Side-chain swaps in a nanobody against a gammaproteobacterial thioesterase

Target thioesterase: MYSQTIQPRFNETDALGHINNTVVAAWFEGCRDPLFRLFTPELNPAQWRLILAKFSVEFHAELFYGEPVEIRTWVSRVGTSSFDVSQQAWQLGKHCASGVAVMVHYDFNAKQSAALTETLKAQLLAL

Starting nanobody, numbered sequentially along the chain: QVQLQESGGGLVQAGGSLRLSCAASGNTFSTYNMGWYRQAPGKEREFVAAISGDGSAVYADSVKGRFTISRDNAKNTVYLQMNSLKPEDTAVYYCASEGYSYWGQGTQVTVSS

The predicted pose of the binder on its target:
């Protein structure tokens, strides 16, 4: 599990002064670079080896402008060629949102899924 | 913060079995990936096995098919079932929470020939 701190922007708020629910998905995606580097160390899109099959976000409490948000990220499931990235948004010690993204190891040249090596699986779980 | 305590180590003959336990205390255990590592005298600490919160397991090639990692999230405990033990499995075994680098104190496993 690793964490990253986000400073909410004023333009990320809704009309009631709370963070717009759609913003949380973008924060989660922006916090996956350490995971992406396991597959594409230089983050070069021409050498990409992952596809997103599915994601979901659950909202438990409102998030506010003016206080930092901690995004916690870990790999919660490892399959043959896919894995789950679980994420949480925390603000002021409160668990405000949860996310799950299903990532697939993919060979773009062969146009098919690729098996995760035991080394990659161990590295994913060690993040 | 998580606190980890290993148990179940000891002396066993080659071909024997042991079950290690790691009790975790503190925060939400189910969100942590848990691992077993080992260190033999004069060697670097090496990966043995890891398990995700939902039970996905990964093994080092040297133990695959002989060792089984499991977890009980209700008891905040991770296990390592070690079968067909070999003298080269002799080491101090450490429980770890992956990513946060929380470590137990270790438990000695000694496999006699």
């Amino acid at each position: 599990m690793y964490s990253q701190t986000i400073q909410p922007r004023f333009n990320e708020t809704d009309a009631l002064g709370h963070i717009n629910n759609t913003v949380v998905a973008a924060w989660f995606e922006g916090c996956r670079d350490p995971l992406f580097r396991l597959f594409t160390p230089e983050l070069n899109p021409a050498q990409w080896r992952l596809i997103l099959a599915k994601f979901s976000v659950e909202f438990h409490a409102e998030l506010f402008y003016g206080e930092p948000v901690e995004i916690r990220t870990w790999v919660s499931r490892v399959g043959t060629s896919s894995f789950d990235v679980s994420q949480q948004a925390w603000q002021l010690g409160k668990h405000c949102a949860s996310g799950v993204a299903v990532m697939v190891h993919y060979d773009f040249n062969a146009k098919q899924s690729a098996a995760l090596t035991e080394t990659l699986k161990a590295q994913l779980l060690a993040l | 913060q998580v606190q980890l305590q290993e148990s179940g180590g000891g002396l066993v003959q080659a071909g024997g079995s042991l079950r290690l336990s790691c009790a975790a205390s503190g925060n939400t255990f189910s969100t942590y990936n848990m691992g077993w590592y080992r260190q033999a005298p004069g060697k670097e600490r090496e990966f043995v096995a890891a398990i995700s919160g939902d039970g996905s397991a990964v093994y080092a090639d040297s133990v695959k098919g002989r060792f089984t990692i499991s977890r009980d999230n209700a008891k905040n405990t991770v296990y390592l079932q070690m079968n067909s033990l070999k003298p080269e499995d002799t080491a101090v075994y450490y429980c770890a929470s992956e990513g946060y680098s929380y470590w137990g104190q270790g438990t000695q496993v000694t496999v006699s020939s």

All structures and binding outcomes here came from prediction, not measurement.

Trial 1 swapped binder Gly53 to Ser, in CDR2, and the predicted hold on the target was tighter. Glycine had only grazed target Ser76, whereas serine hydrogen-bonded to target Trp74. Binder Asp54 gained packing and a backbone hydrogen bond with target Ser76, and binder Ser52 replaced Ala50 against target Leu125, suggesting a better-seated loop. This variant became the template.

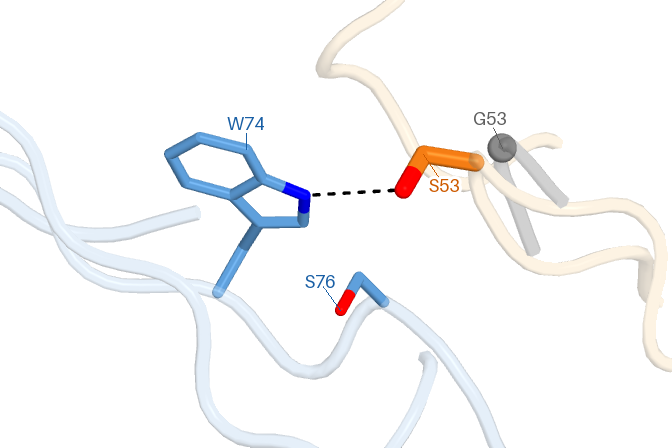
Gly53 to Ser, with the old side chain gray, the new one orange, and target Trp74 and Ser76 blue. The close-ups each come from a single predicted structure, whose polar contacts are dashed; the text counts only contacts that most of the models share.

Trial 2 combined Ile51 to Thr and Ser56 to Thr in CDR2. Predicted affinity fell far below the template's. Position 51 still only brushed target Leu125. Thr56 kept serine's hold on target Val78 but lost its packing against Arg77. Either swap could have been responsible.

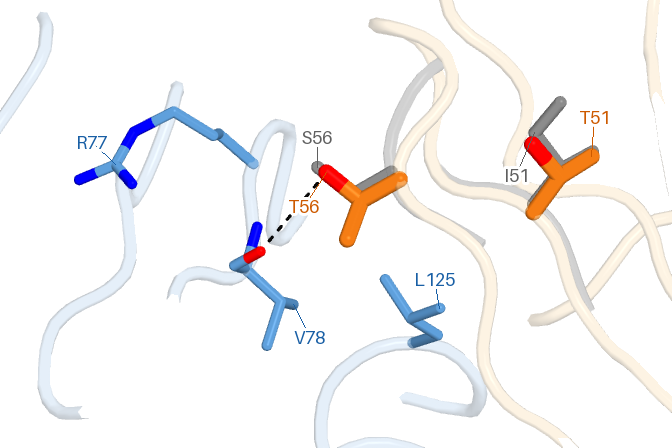
Ser56 to Thr and Ile51 to Thr, with target Arg77, Val78 and Leu125.

Trial 3 made Ser53 to Asn and Val58 to Tyr, both in CDR2. The modelled interface was much worse than the template's, with no reliable placement. Ser53 had bonded to target Trp74, and Val58 had rested against target helix residues Lys121 and Ala122. Larger side chains may have crowded either site.

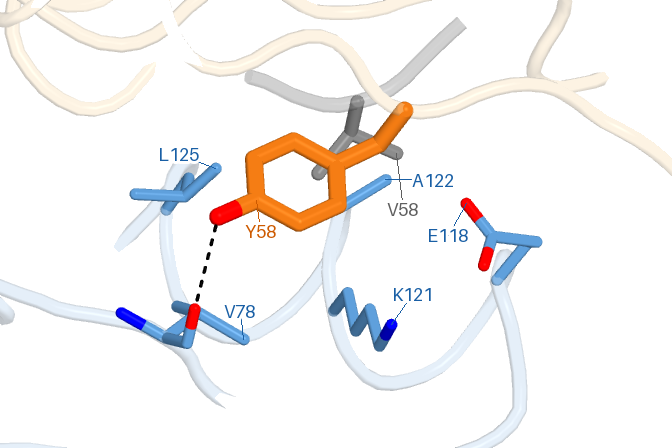
Val58 to Tyr, with target Lys121, Ala122 and their neighbours.

In trial 4, Ser52 to Thr with Val58 to Ser greatly weakened predicted binding and left the pose uncertain. Ser52 had hydrogen-bonded to the backbone of target Ser76 and packed against Leu125. An added methyl might have disturbed that fit, while serine at 58 offered the target helix less nonpolar surface.

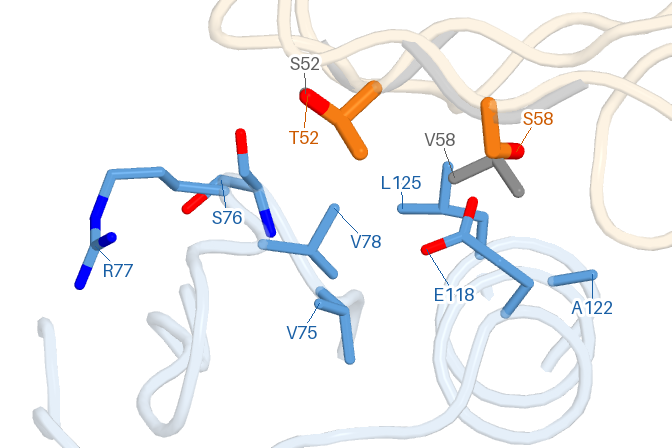
Val58 to Ser and Ser52 to Thr, overlaid on the template's pose, with target Ser76, Ala122 and Leu125.

With Thr31 to Ser in CDR1 and Ile51 to Glu, trial 5 was expected to bind far less well than the template. Thr31 had packed against target Trp74 and made a backbone hydrogen bond to it, but serine hardly reached it. Glu51 stayed at the fringe of target Leu125, and binder Gly99 lost its backbone bond to target Ala126. The swaps' effects could not be separated.

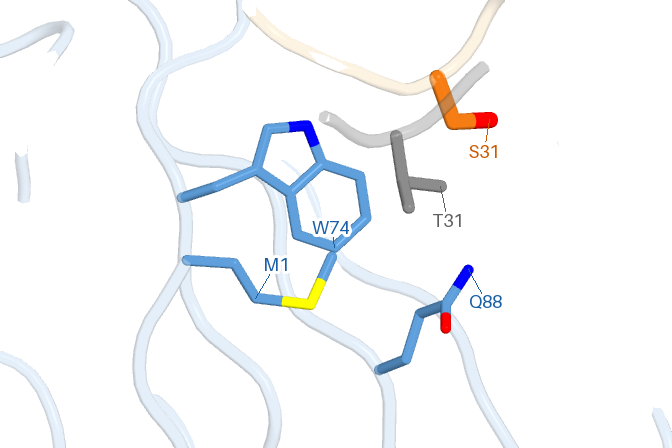
Thr31 to Ser, with target Met1, Trp74 and Gln88.

Trial 6 paired Thr28 to Ile in CDR1 with Gly99 to Asp in CDR3, and computed binding went down sharply. No dependable pose emerged. Thr28 had lacked a stable contact, while Gly99 had bonded backbone to backbone with target Ala126, an approach that may leave little room for a side chain.

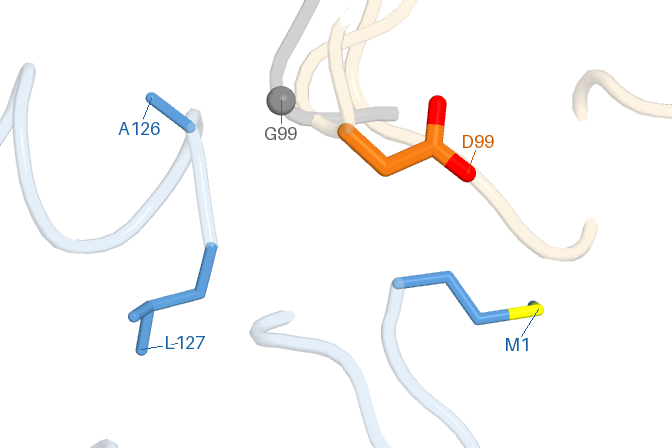
Gly99 to Asp, overlaid on the template's pose, with target Met1, Ala126 and Leu127.

Trial 7 changed only Asn33 to Ser, in CDR1. The predicted hold was far looser, and the placement unclear. Asn33 had packed against target Leu125 and hydrogen-bonded to the backbones of both Val75 and Leu125, bridging strand and helix. Serine was probably too short to replace that amide bridge.

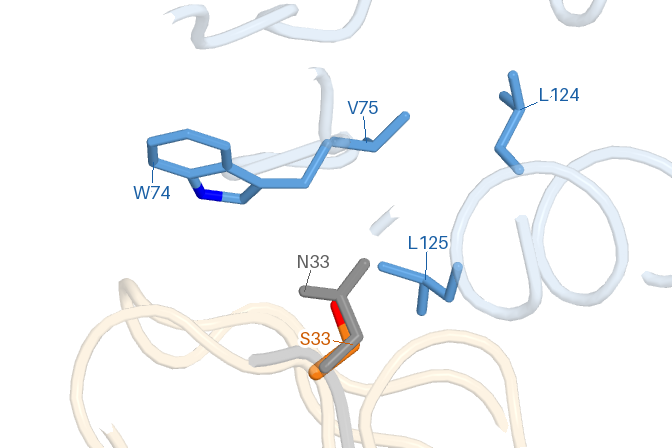
Asn33 to Ser, with target Trp74, Val75 and Leu125.

For trial 8, Tyr32 to Asp in CDR1 with Gly99 to His, predicted affinity fell steeply and no pose could be trusted. Tyr32 had no persistent contact in the template. Histidine may have obstructed the backbone approach to target Ala126, though losing the aromatic ring at 32 could also have mattered.

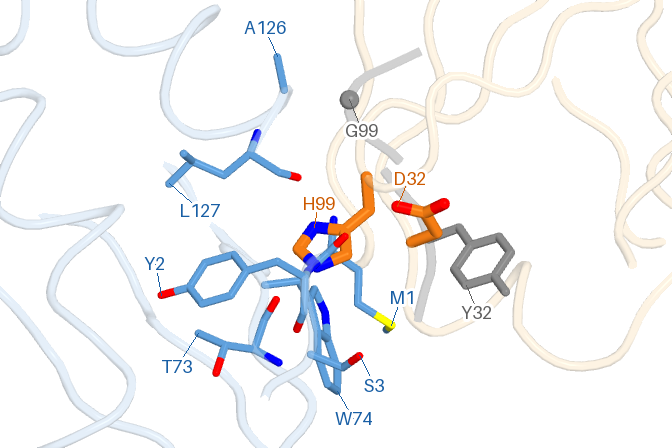
Gly99 to His and Tyr32 to Asp, overlaid on the template's pose, with target Met1, Trp74 and Ala126.

Trial 9 made Thr28 to Asp and Tyr32 to Arg. The modelled interface was better than the template's. Asp28 formed a salt bridge with target Arg72, where threonine had found no steady partner. Arg32, like tyrosine, made no lasting contact, and binder Glu98 lost its packing against target Met1. The new charge pair was a plausible cause, although it was not tested alone. Both swaps joined Ser53 in the template.

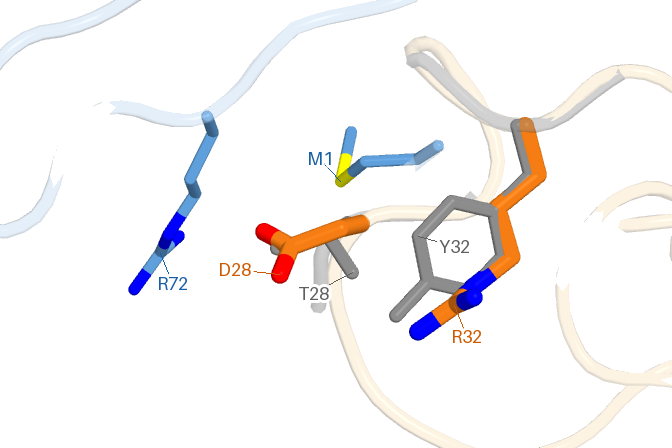
Thr28 to Asp and Tyr32 to Arg, with target Met1 and Arg72.

In trial 10, Ser53 to Thr with Gly99 to Asp severely weakened predicted binding, leaving the complex unresolved. Threonine retained a hydroxyl, but its branch may have hindered the bond to target Trp74. Aspartate again put bulk and charge where glycine had met target Ala126.

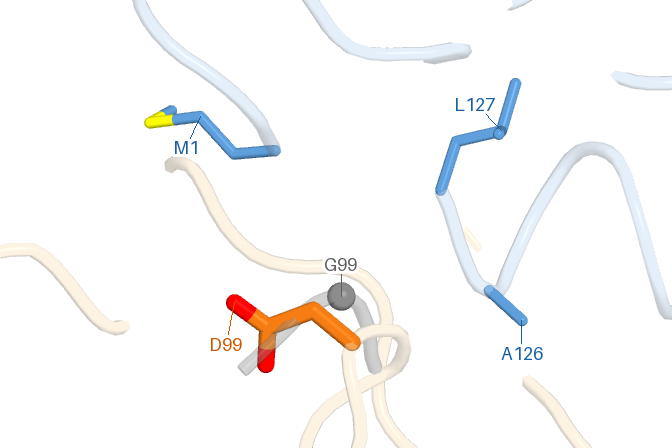
Gly99 to Asp, overlaid on the template's pose, beside target Met1, Ala126 and Leu127.

With Ile51 to Leu and Ser56 to Tyr in trial 11, binding was expected to decrease greatly. The binder could not be placed reliably. Ile51 had been marginal to the interface, but Ser56 had fitted against target Arg77 and Val78, where a large ring probably could not reproduce its bond to the Val78 backbone.

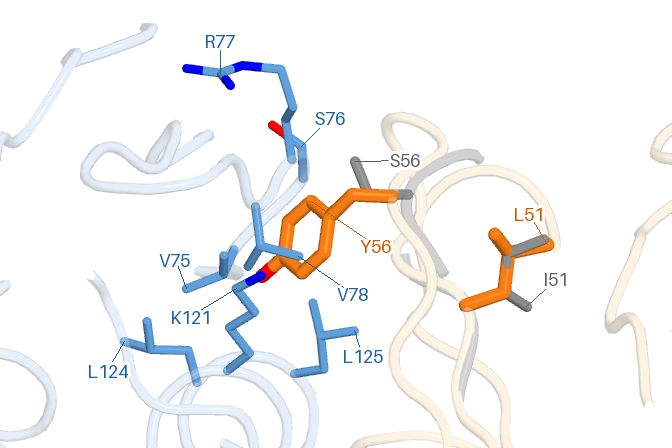
Ser56 to Tyr and Ile51 to Leu, overlaid on the template's pose, with target Arg77, Val78 and Leu125.

Trial 12 paired Ser56 to Leu with Val58 to Gly, and computed binding dropped a long way, without a settled pose. Leucine had no hydroxyl to offer target Val78, and glycine had no side chain to lay against target Lys121 and Ala122. Either loss might have sufficed.

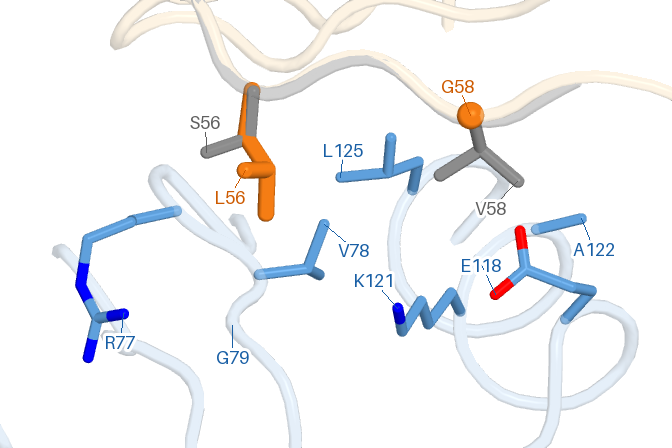
Ser56 to Leu and Val58 to Gly, overlaid on the template's pose, with target Val78, Lys121 and Ala122.

Trial 13 swapped Glu98 to Leu, in CDR3. The predicted hold was about as tight as before. Leucine packed against target Leu125 and Ala126 as glutamate had, suggesting that the charge was dispensable, while binder Val58 lost contact with target Ala122. The template stayed unchanged.

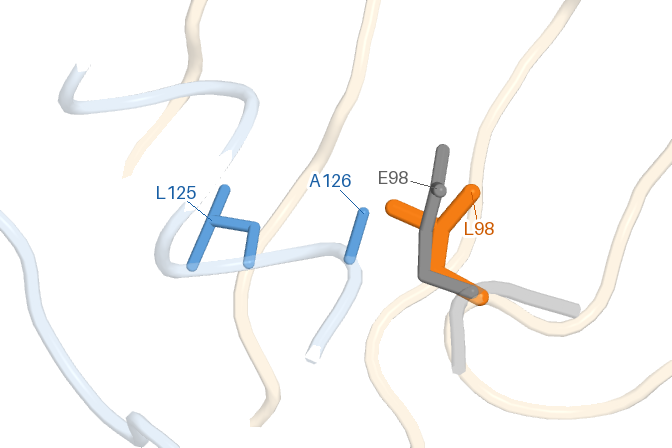
Glu98 to Leu, with target Leu125 and Ala126.

For trial 14, Ser53 to Asn with Gly99 to Val, predicted affinity fell far below the template's, and the pose was doubtful. Both swaps enlarged small residues that had made hydrogen bonds, to target Trp74 and Ala126 respectively. Branched valine may also have restricted the backbone shapes open to CDR3.

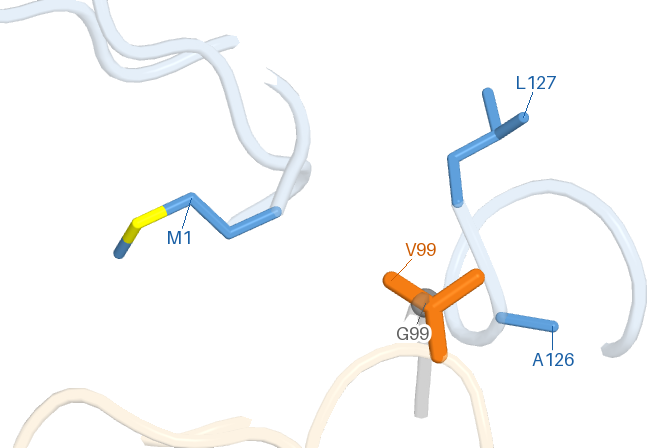
Gly99 to Val, with target Met1, Ala126 and Leu127.

Trial 15 made Ile51 to Tyr alone. The modelled interface was far worse than the template's. Isoleucine had merely skimmed target Leu125 and tyrosine made no stable contact, so the contacts did not explain a loss this large. Ile51 may instead have supported the shape of CDR2.

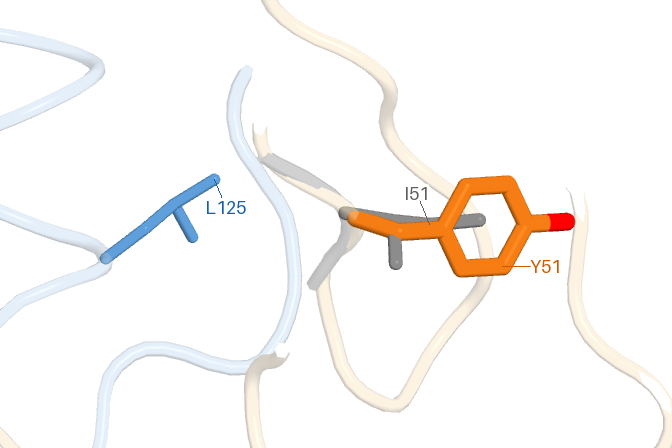
Ile51 to Tyr, with target Leu125.

In trial 16, Glu98 to Ser left predicted binding about as it was. Serine kept the packing against target Ala126, gave up Leu125 and hydrogen-bonded to the backbone of target Met1. Binder Ala50 and Lys64 gained packing against target Leu125 and Glu118, respectively. These changes apparently balanced out, and the swap was not kept.

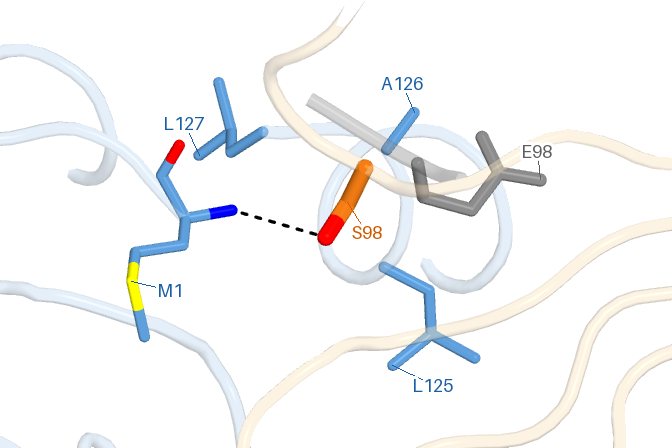
Glu98 to Ser, with target Met1, Leu125 and Ala126.

With Asp54 to Gly in CDR2 and Glu98 to Leu in trial 17, binding was expected to increase over the template. Gly54 kept the backbone bond to target Ser76 but shed aspartate's packing against Ser76 and Arg77. Leu98 packed against target Leu125, no longer Ala126. Since Leu98 alone had been neutral, the gain seemed to need Gly54, alone or in combination. No added contact explained it, though glycine may have eased the loop's turn. Both swaps were kept.

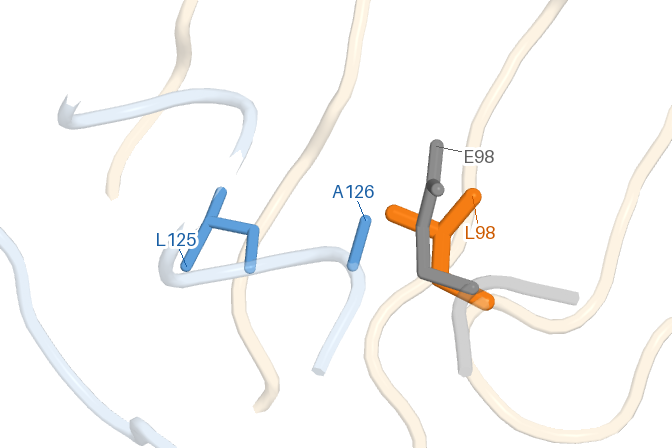
Glu98 to Leu, beside target Leu125 and Ala126.

The best design came from trial 17 and carried Thr28 to Asp, Tyr32 to Arg, Gly53 to Ser, Asp54 to Gly and Glu98 to Leu. It was predicted to bind far better than the start, with a confidently modelled interface.

Final sequence: QVQLQESGGGLVQAGGSLRLSCAASGNDFSTRNMGWYRQAPGKEREFVAAISSGGSAVYADSVKGRFTISRDNAKNTVYLQMNSLKPEDTAVYYCASLGYSYWGQGTQVTVSS

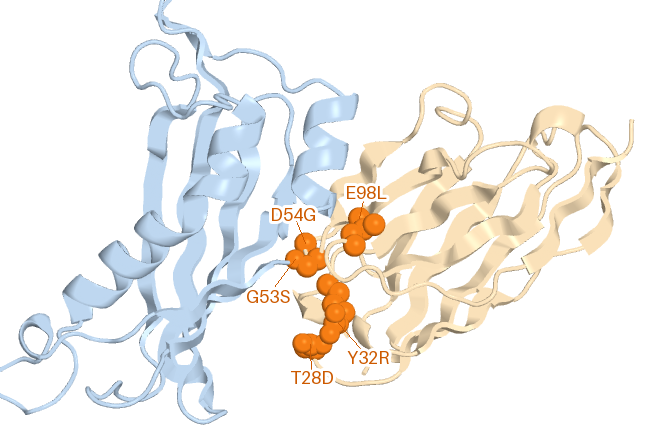
The whole final complex, with the target pale blue, the binder pale orange and side chains that differ from the start as orange spheres.

Overall, the predictions favored small CDR2 residues hydrogen-bonding along the target strand from Trp74 to Val78: serines at binder positions 52, 53 and 56, and glycine at 54. In CDR1 they favored Thr31 against target Trp74 and the Asn33 amide bridging target Val75 and Leu125. The target helix took nonpolar packing from binder Phe47 and Val58, and its Glu118 paired with binder Lys64, although the framework positions 47 and 64 were never varied. Binder Asp28 and Arg32 helped as a pair, but the salt bridge to target Arg72 was not among the final contacts. Position 98 accepted acidic, nonpolar or small polar side chains.

The predictions disfavored shortening binder Asn33 to serine and replacing Ile51 with tyrosine. Every other variant that replaced Ile51, Val58 or Gly99, or enlarged one of those three serines, also fared much worse, though always with a second swap that could have shared the blame.